Nanobody variants against a Dubosiella transcriptional regulator

A tyrosine stands out from a strand of the target, offering both an aromatic ring to lean on and a hydroxyl to hydrogen bond with. Hydrophobic loop residues, a lysine, a helix and the amino terminus fill out the site. The target is a BlaI/MecI/CopY family transcriptional regulator from Dubosiella, and the binder is a 121-residue nanobody. All structures and shifts in binding here come from computation, not from measurement.

Target sequence: MKILTGREFEVMKVIWDANKSLSAGEIQNKLPDLSIYSVQQVLRKLLKDGFVYIEKSKIQVKALTRFFAPVIKESDYVHSFISPQSSFEIASWLIQETQDKEAIQRIEKLIREKKKEWESLDE

Starting nanobody: EVQLVESGGGLVQPGGSLRLSCAASGSLRNVLFEAWYRQAPGKGRELVAGIAKDGDTRYADSVKGRFTISRDNAKNTLYLQMNSLRPEDTAVYYCAFYWYDKSRGHIYQYWGQGTLVTVSS

Predicted starting complex, target first:
Amino acid sequence: MKILTGREFEVMKVIWDANKSLSAGEIQNKLPDLSIYSVQQVLRKLLKDGFVYIEKSKIQVKALTRFFAPVIKESDYVHSFISPQSSFEIASWLIQETQDKEAIQRIEKLIREKKKEWESLDE
Amino acid sequence: EVQLVESGGGLVQPGGSLRLSCAASGSLRNVLFEAWYRQAPGKGRELVAGIAKDGDTRYADSVKGRFTISRDNAKNTLYLQMNSLRPEDTAVYYCAFYWYDKSRGHIYQYWGQGTLVTVSS
């Protein structure tokens, strides 16, 4: 997958951390060291490169305001660069350090489902 | 080159149903996101429904409970089931596919030509 530049990653991180689509103004509010023009230029490139899509458009202050959402999850982006060995190490680290019982239960379910899949192929 | 062909639009009375189809040509791999958008006259294009690679679906608030997005991977076709149609659903409906080309390292976007849905009494 294309490697995001530092500015592109900063914009994507704001978008990935949001629970909703964001306008350029909302993104800029989270990135005060960037001008609104810089944010708009980054968004245009991210839109062209397929990292974001326009979820909705509204007329605000007599101008069309576009709201952007991510095409891929952050985990999909990161996973595209990580070797199988590194992926195992990250999963192991997560299991060893997490205090979230629900996360462990979800991981255990995935392991059980995978084992069932292998058992059906052996039969 | 990938081409998208929408079908299933038309004229329907309020409360009626339509099913839109979007057939993709060729062999698509690594599809990341598939969506239906609509554009009413004088308005911006808005997301109606989307389905991500992992199967997560997204719906505009105005269509939740009435519209259902689905796909048939064997037929390489995206569907939009539209029930309980209202006059405000009148728009040109577009399908869009986002896919990842591993050899070029790029995400590509493909858009259909659009299909008109008119809801009027």

Numbering runs sequentially along each chain and follows no antibody scheme. At the start, the binder's F33 in CDR1 and L47 in the framework rest against that tyrosine, target Y53. Binder L47 also pairs its backbone with target E55. In CDR2, D54 and D56 form salt bridges with target K73, and K53 forms one with target D76. CDR3 spans the target's amino terminus, G50, F51 and V71. Each variant is built on the working design, the best so far, and compared with it.

The first swap is R58F, in CDR2. Of the two, the starting design and this variant, the better predicted binder is the starting design, by far. The arginine hydrogen bonds to target Y53 and to the backbone of target P70, whereas the variant cannot be placed reliably on the target. Phenylalanine can make neither bond, which probably accounts for the loss. R58 stays.

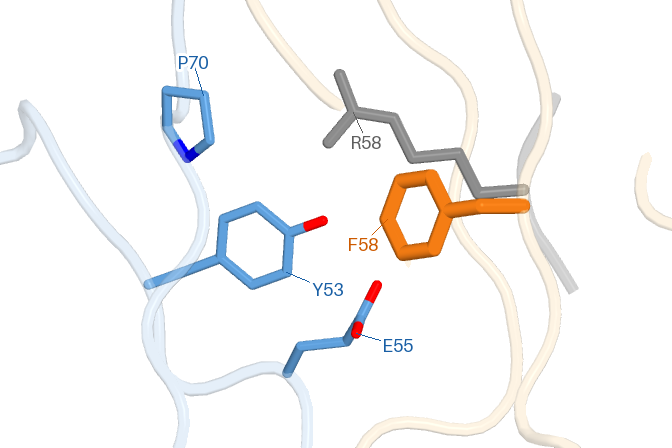
R58F beside target Y53, E55 and P70, with the old side chain gray, the new one orange and target residues blue. Throughout, dashed lines are the polar contacts of just the one model drawn; some don't hold up in repeat predictions, and the text doesn't count them.

Benchmarked against the working design, a variant pairing F33Y with Y98F ranks far lower for predicted binding. Beforehand, binder F33 lies against target Y53, and Y98 in CDR3 against target G50 and V71. Afterward, no dependable arrangement emerges. One ring gains a hydroxyl and the other loses one, and either change could be responsible. Neither is kept.

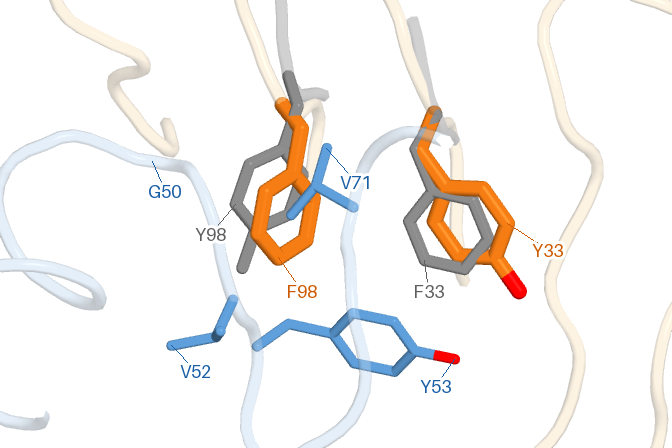
F33Y and Y98F, laid onto the earlier pose, with target G50, V52, Y53 and V71.

According to the structural model, L32N in CDR1 together with K102R in CDR3 increases binding. Leucine touches target V71 and I72, and asparagine keeps only I72. Where the lysine has no steady partner, R102 lies along target H79 and S80 and hydrogen bonds to H79, a role suited to its flat guanidinium group.

Elsewhere, binder Y100 leaves target M1 for I72 and S80, and binder G105 loses its backbone bond to target K2. The new hold on the helix plausibly outweighs these losses, though neither swap is tested alone. Both enter the working design.

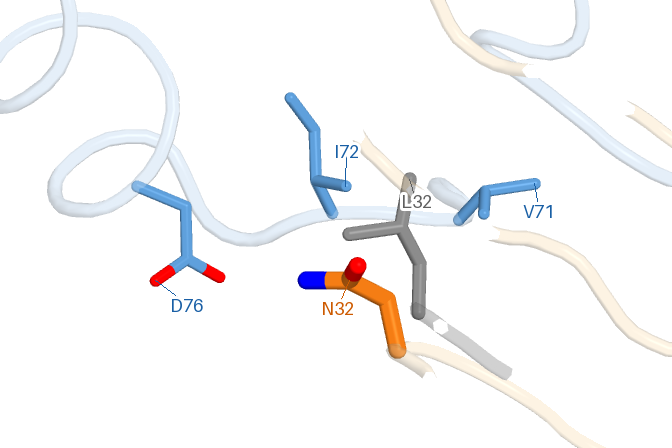
L32N with target V71, I72 and D76.

With R58H, the nanobody likely ranks far below the working design as a binder. By now R58 both leans on and hydrogen bonds to target Y53, and it forms a salt bridge with target E55. The histidine variant finds no convincing fit. Histidine is shorter and mostly neutral, so this result and R58F both suggest a need for arginine's reach and charge.

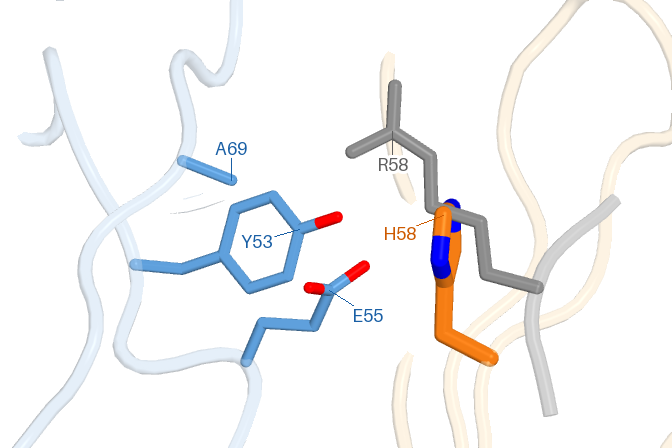
R58H with target Y53, E55 and A69.

The H106T variant, altered in CDR3, is expected to bind more tightly than the working design. Histidine has no consistent contact here, and threonine only grazes target K2, so the contacts explain little. A beta-branched side chain may help set the local backbone shape. T106 is carried forward.

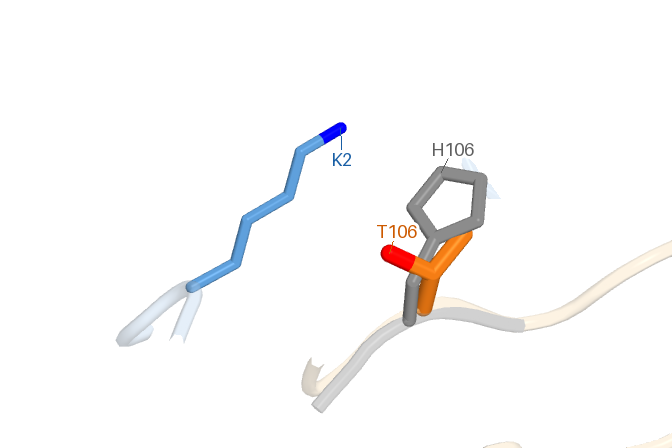
H106T next to target K2.

D54N, compared with the working design, is predicted to reduce affinity sharply. The CDR2 aspartate forms a salt bridge with target K73, and with asparagine the binder's placement becomes uncertain. The swap keeps nearly the same size and shape, which points to the negative charge as the feature that matters. D54 stays.

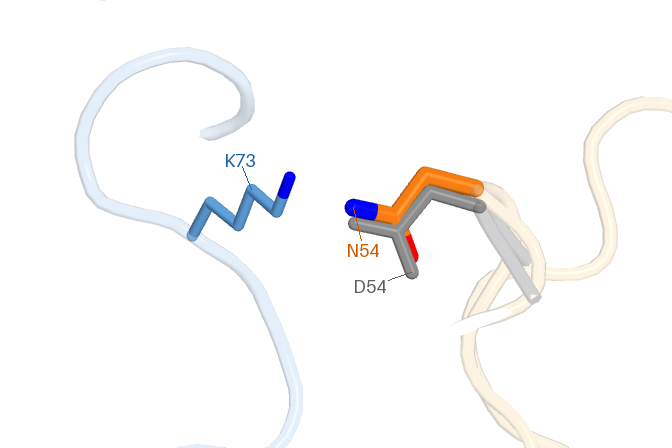
D54N next to target K73.

Between the working design and a variant carrying Y98M and I107L, both in CDR3, the prediction strongly favors the working design. Binder Y98 rests on target V71, which methionine hardly reaches. Binder I107 covers target G50, F51 and I72, while leucine retains only F51.

The whole binder shifts. Its F33 moves from target Y53 to V71 and its D56 pairs with target K73, while its N32 and L47 lose their packing against target I72 and E55, respectively. Side-chain shape seems to matter beyond hydrophobicity alone, though the two swaps cannot be separated. Both are dropped.

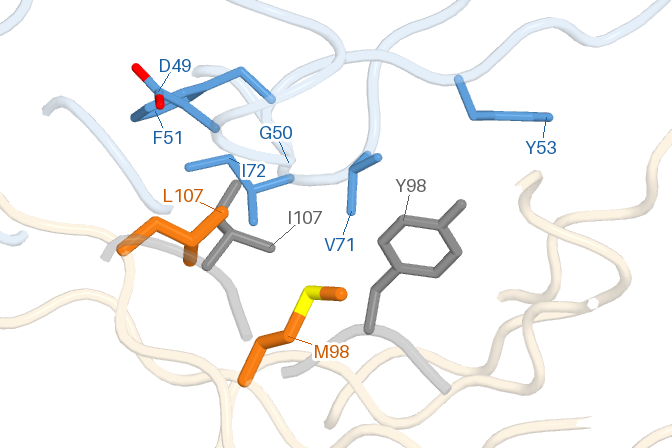
Y98M and I107L with target G50, F51, V71 and I72 among the surrounding residues.

Set against the working design, the variant with Y98F and S103T ranks far lower for computed binding. Binder Y98 sits on target V71 and S103, also in CDR3, merely brushes target M1, but the variant has no trustworthy placement. Y98F recurs here in another large loss, hinting that the hydroxyl matters, although a second swap accompanies it each time. The working design stands.

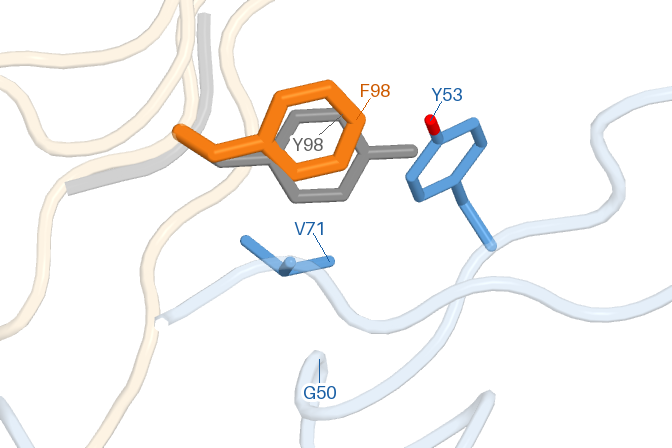
Y98F with target G50, Y53 and V71.

In the structural model, F33P greatly decreases binding. It removes the ring that lies against target Y53, and no well-defined complex remains. Proline also restricts the backbone and lacks an amide hydrogen, so lost packing and a distorted CDR1 are both reasonable explanations. F33 stays.

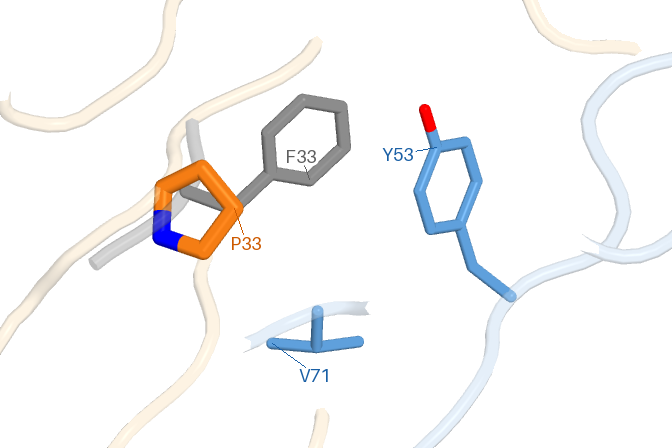
F33P, laid onto the earlier pose, with target Y53 and V71.

With T106S, the predicted ranking as a binder falls far below the working design. Threonine only skims target K2, and serine makes similarly faint contact with target M1, S80 and F81. Yet the binder shifts much as it does with Y98M and I107L, its F33 trading target Y53 for V71. Threonine outranks both the larger histidine and the smaller serine, which fits the idea that its branching supports the shape of CDR3. T106 remains.

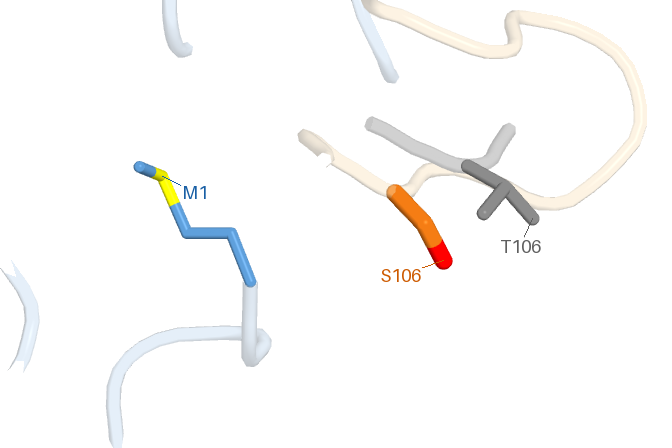
T106S near target M1, with the old binder laid onto the new pose.

The I107Q variant is expected to bind much less tightly than the working design. Isoleucine covers the nonpolar patch of target G50, F51 and I72, and with glutamine the model cannot settle on a complex. Burying an amide there would probably cost its bonds to water without replacing them. I107 is retained.

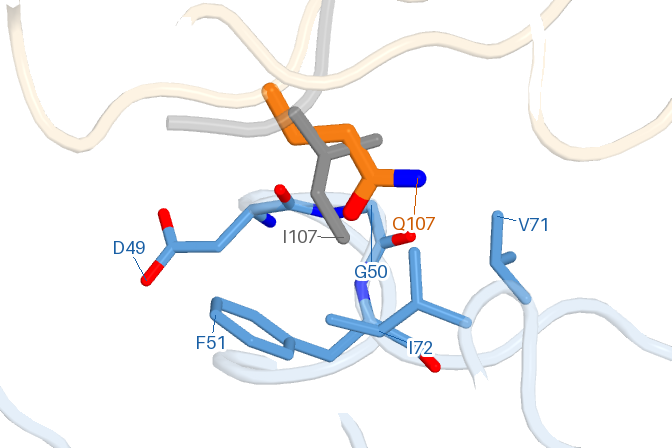
I107Q, laid onto the earlier pose, with target D49, G50, F51, V71 and I72.

F33Y with R104W is predicted to lower affinity steeply relative to the working design. Binder F33 contacts target Y53, and R104 in CDR3 makes a backbone-to-backbone hydrogen bond with target K2. The variant's position is too uncertain to assign contacts. Both variants containing F33Y fare badly, but a bulky tryptophan could also upset the loop by itself. Neither swap is adopted.

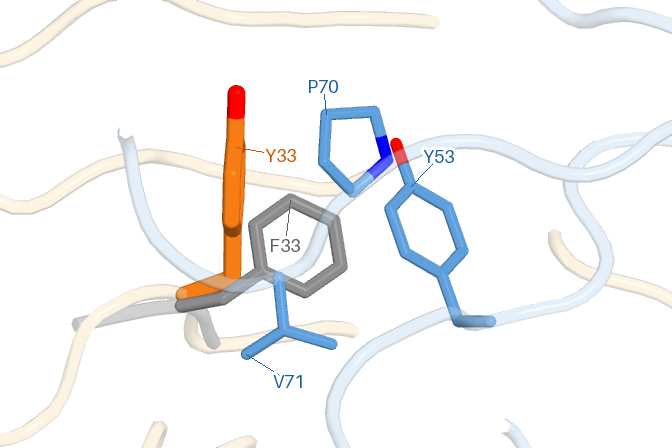
F33Y, laid onto the earlier pose, with target Y53, P70 and V71.

Of the working design and the G105V variant, the better predicted binder is the variant. Glycine at this CDR3 position makes only glancing contact with target M1, K2 and F51. Valine nestles against target M1, Y77 and F81, and its backbone hydrogen bonds to that of target K2. It appears to fill a hydrophobic space and may also stiffen the loop.

Nearby, binder R102 gains a backbone hydrogen bond with target S80 and gives up a salt bridge to target D76, while binder Y100 stops packing against S80. V105 joins the working design.

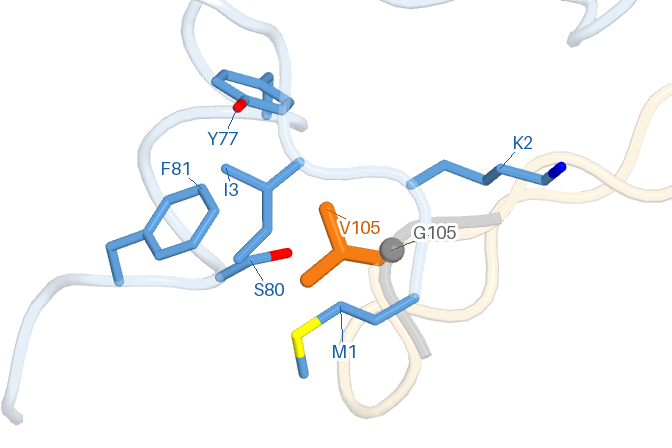
G105V with target M1, K2, I3, Y77, S80 and F81.

Benchmarked against this working design, the Y100W variant ranks lower for predicted binding. The CDR3 tyrosine lies against target I72, D76 and Y77 and hydrogen bonds to target S80. Tryptophan keeps all of these, adding target F51 and a hydrogen bond to the backbone of D76. However, binder V105 loses contact with target Y77. The larger ring may crowd its neighbor, so that the added contacts bring no net benefit. Y100 stays.

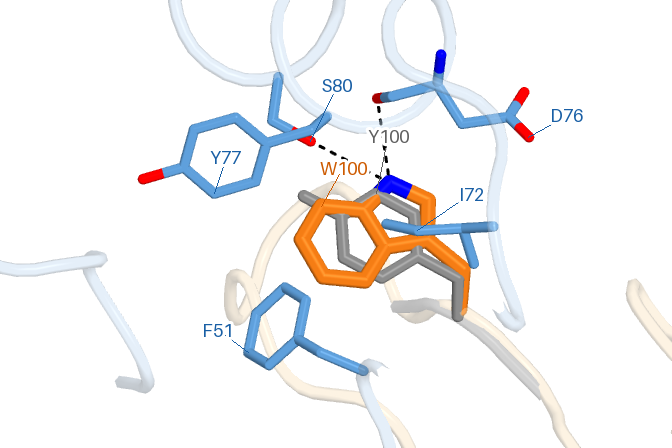
Y100W with target F51, I72, D76, Y77 and S80.

According to the model, V105P decreases binding by a wide margin. Proline touches target I3 and F81 but loses valine's contacts with target M1 and Y77, along with the backbone bond to K2. The binder moves, with its F33 leaving target Y53 and its R58 bonding to the backbone of target P70 and V71. Glycine and valine both have an amide hydrogen, and proline's lack of one may prevent the backbone pairing. V105 is kept.

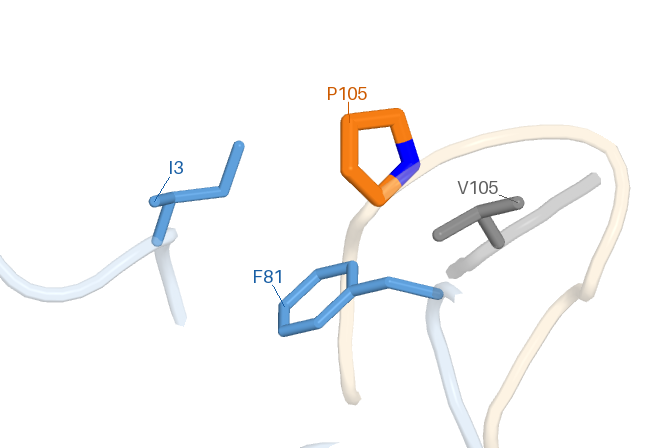
V105P near target I3 and F81, with the old binder laid onto the new pose.

With F33S and Y98L, the nanobody likely ranks far below the working design in modelled binding. The binder's rings against target Y53 and V71 disappear together, and no clear binding arrangement survives. The smaller replacements probably leave that surface poorly covered, though each swap's share is unknown. Both are discarded.

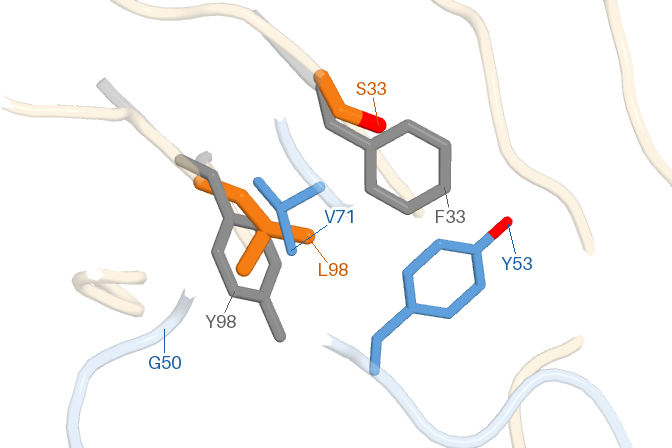
F33S and Y98L, laid onto the earlier pose, with target G50, Y53 and V71.

The A52H variant should, by the prediction, bind more tightly than the working design. Alanine at this CDR2 position makes no lasting contact, whereas histidine reaches target Y53 and hydrogen bonds to it. The gain plausibly comes from giving a polar partner to a tyrosine already flanked by binder F33 and L47. H52 is carried forward.

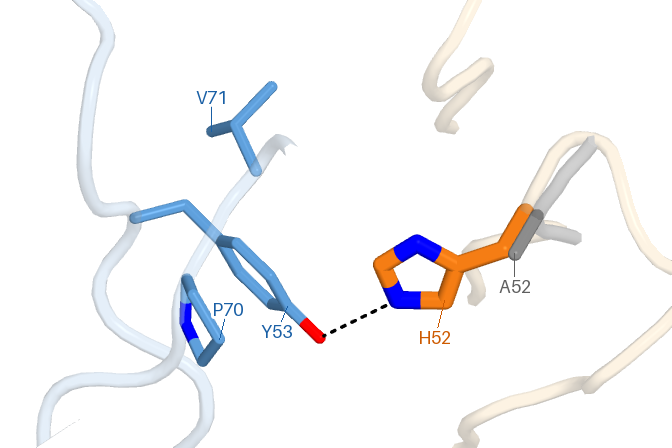
A52H with target Y53, P70 and V71.

The best design overall combines L32N, A52H, K102R, G105V and H106T. It ranks far above the starting nanobody for predicted binding, and its interface is modelled with confidence.

Final nanobody: EVQLVESGGGLVQPGGSLRLSCAASGSLRNVNFEAWYRQAPGKGRELVAGIHKDGDTRYADSVKGRFTISRDNAKNTLYLQMNSLRPEDTAVYYCAFYWYDRSRVTIYQYWGQGTLVTVSS

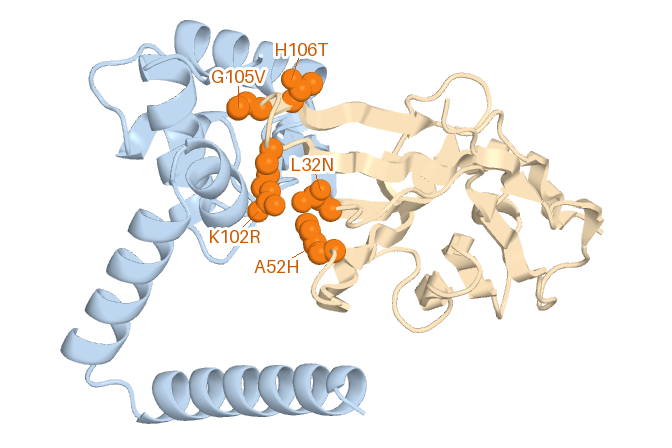
The whole final complex, with the target pale blue, the binder pale orange and side chains that differ from the start as orange spheres.

The predictions favor a binder that surrounds target Y53, using F33 and framework L47 for packing and H52 for a hydrogen bond. Beside these they favor complementary charges, with a long, positive R58 facing target E55 and a negative D54 facing target K73. The target's nonpolar G50, F51, V71 and I72 are covered by a branched, hydrophobic I107 and an aromatic Y98, with binder N32 also against I72 and binder Q109 bonding to the backbone of target K48.

Toward the helix and amino terminus, the favored CDR3 places Y100 against target D76, Y77 and S80, and R102 along target H79 and S80. A compact hydrophobic V105 fits among target M1, Y77 and F81 while keeping its backbone free to pair with target K2. Next to it, threonine is preferred over histidine or serine at binder position 106.

On the binder, the predictions argue against removing the charge at 54 or 58, placing proline at 33 or 105, making 107 polar, or enlarging 100 to tryptophan. Adding a hydroxyl at 33 and replacing Y98 also look risky, though that evidence comes only from paired swaps. Every predicted gain includes a swap at a position that had little or no contact with the target, so the favored approach is to preserve the aromatic and charged core and build from the underused positions beside it.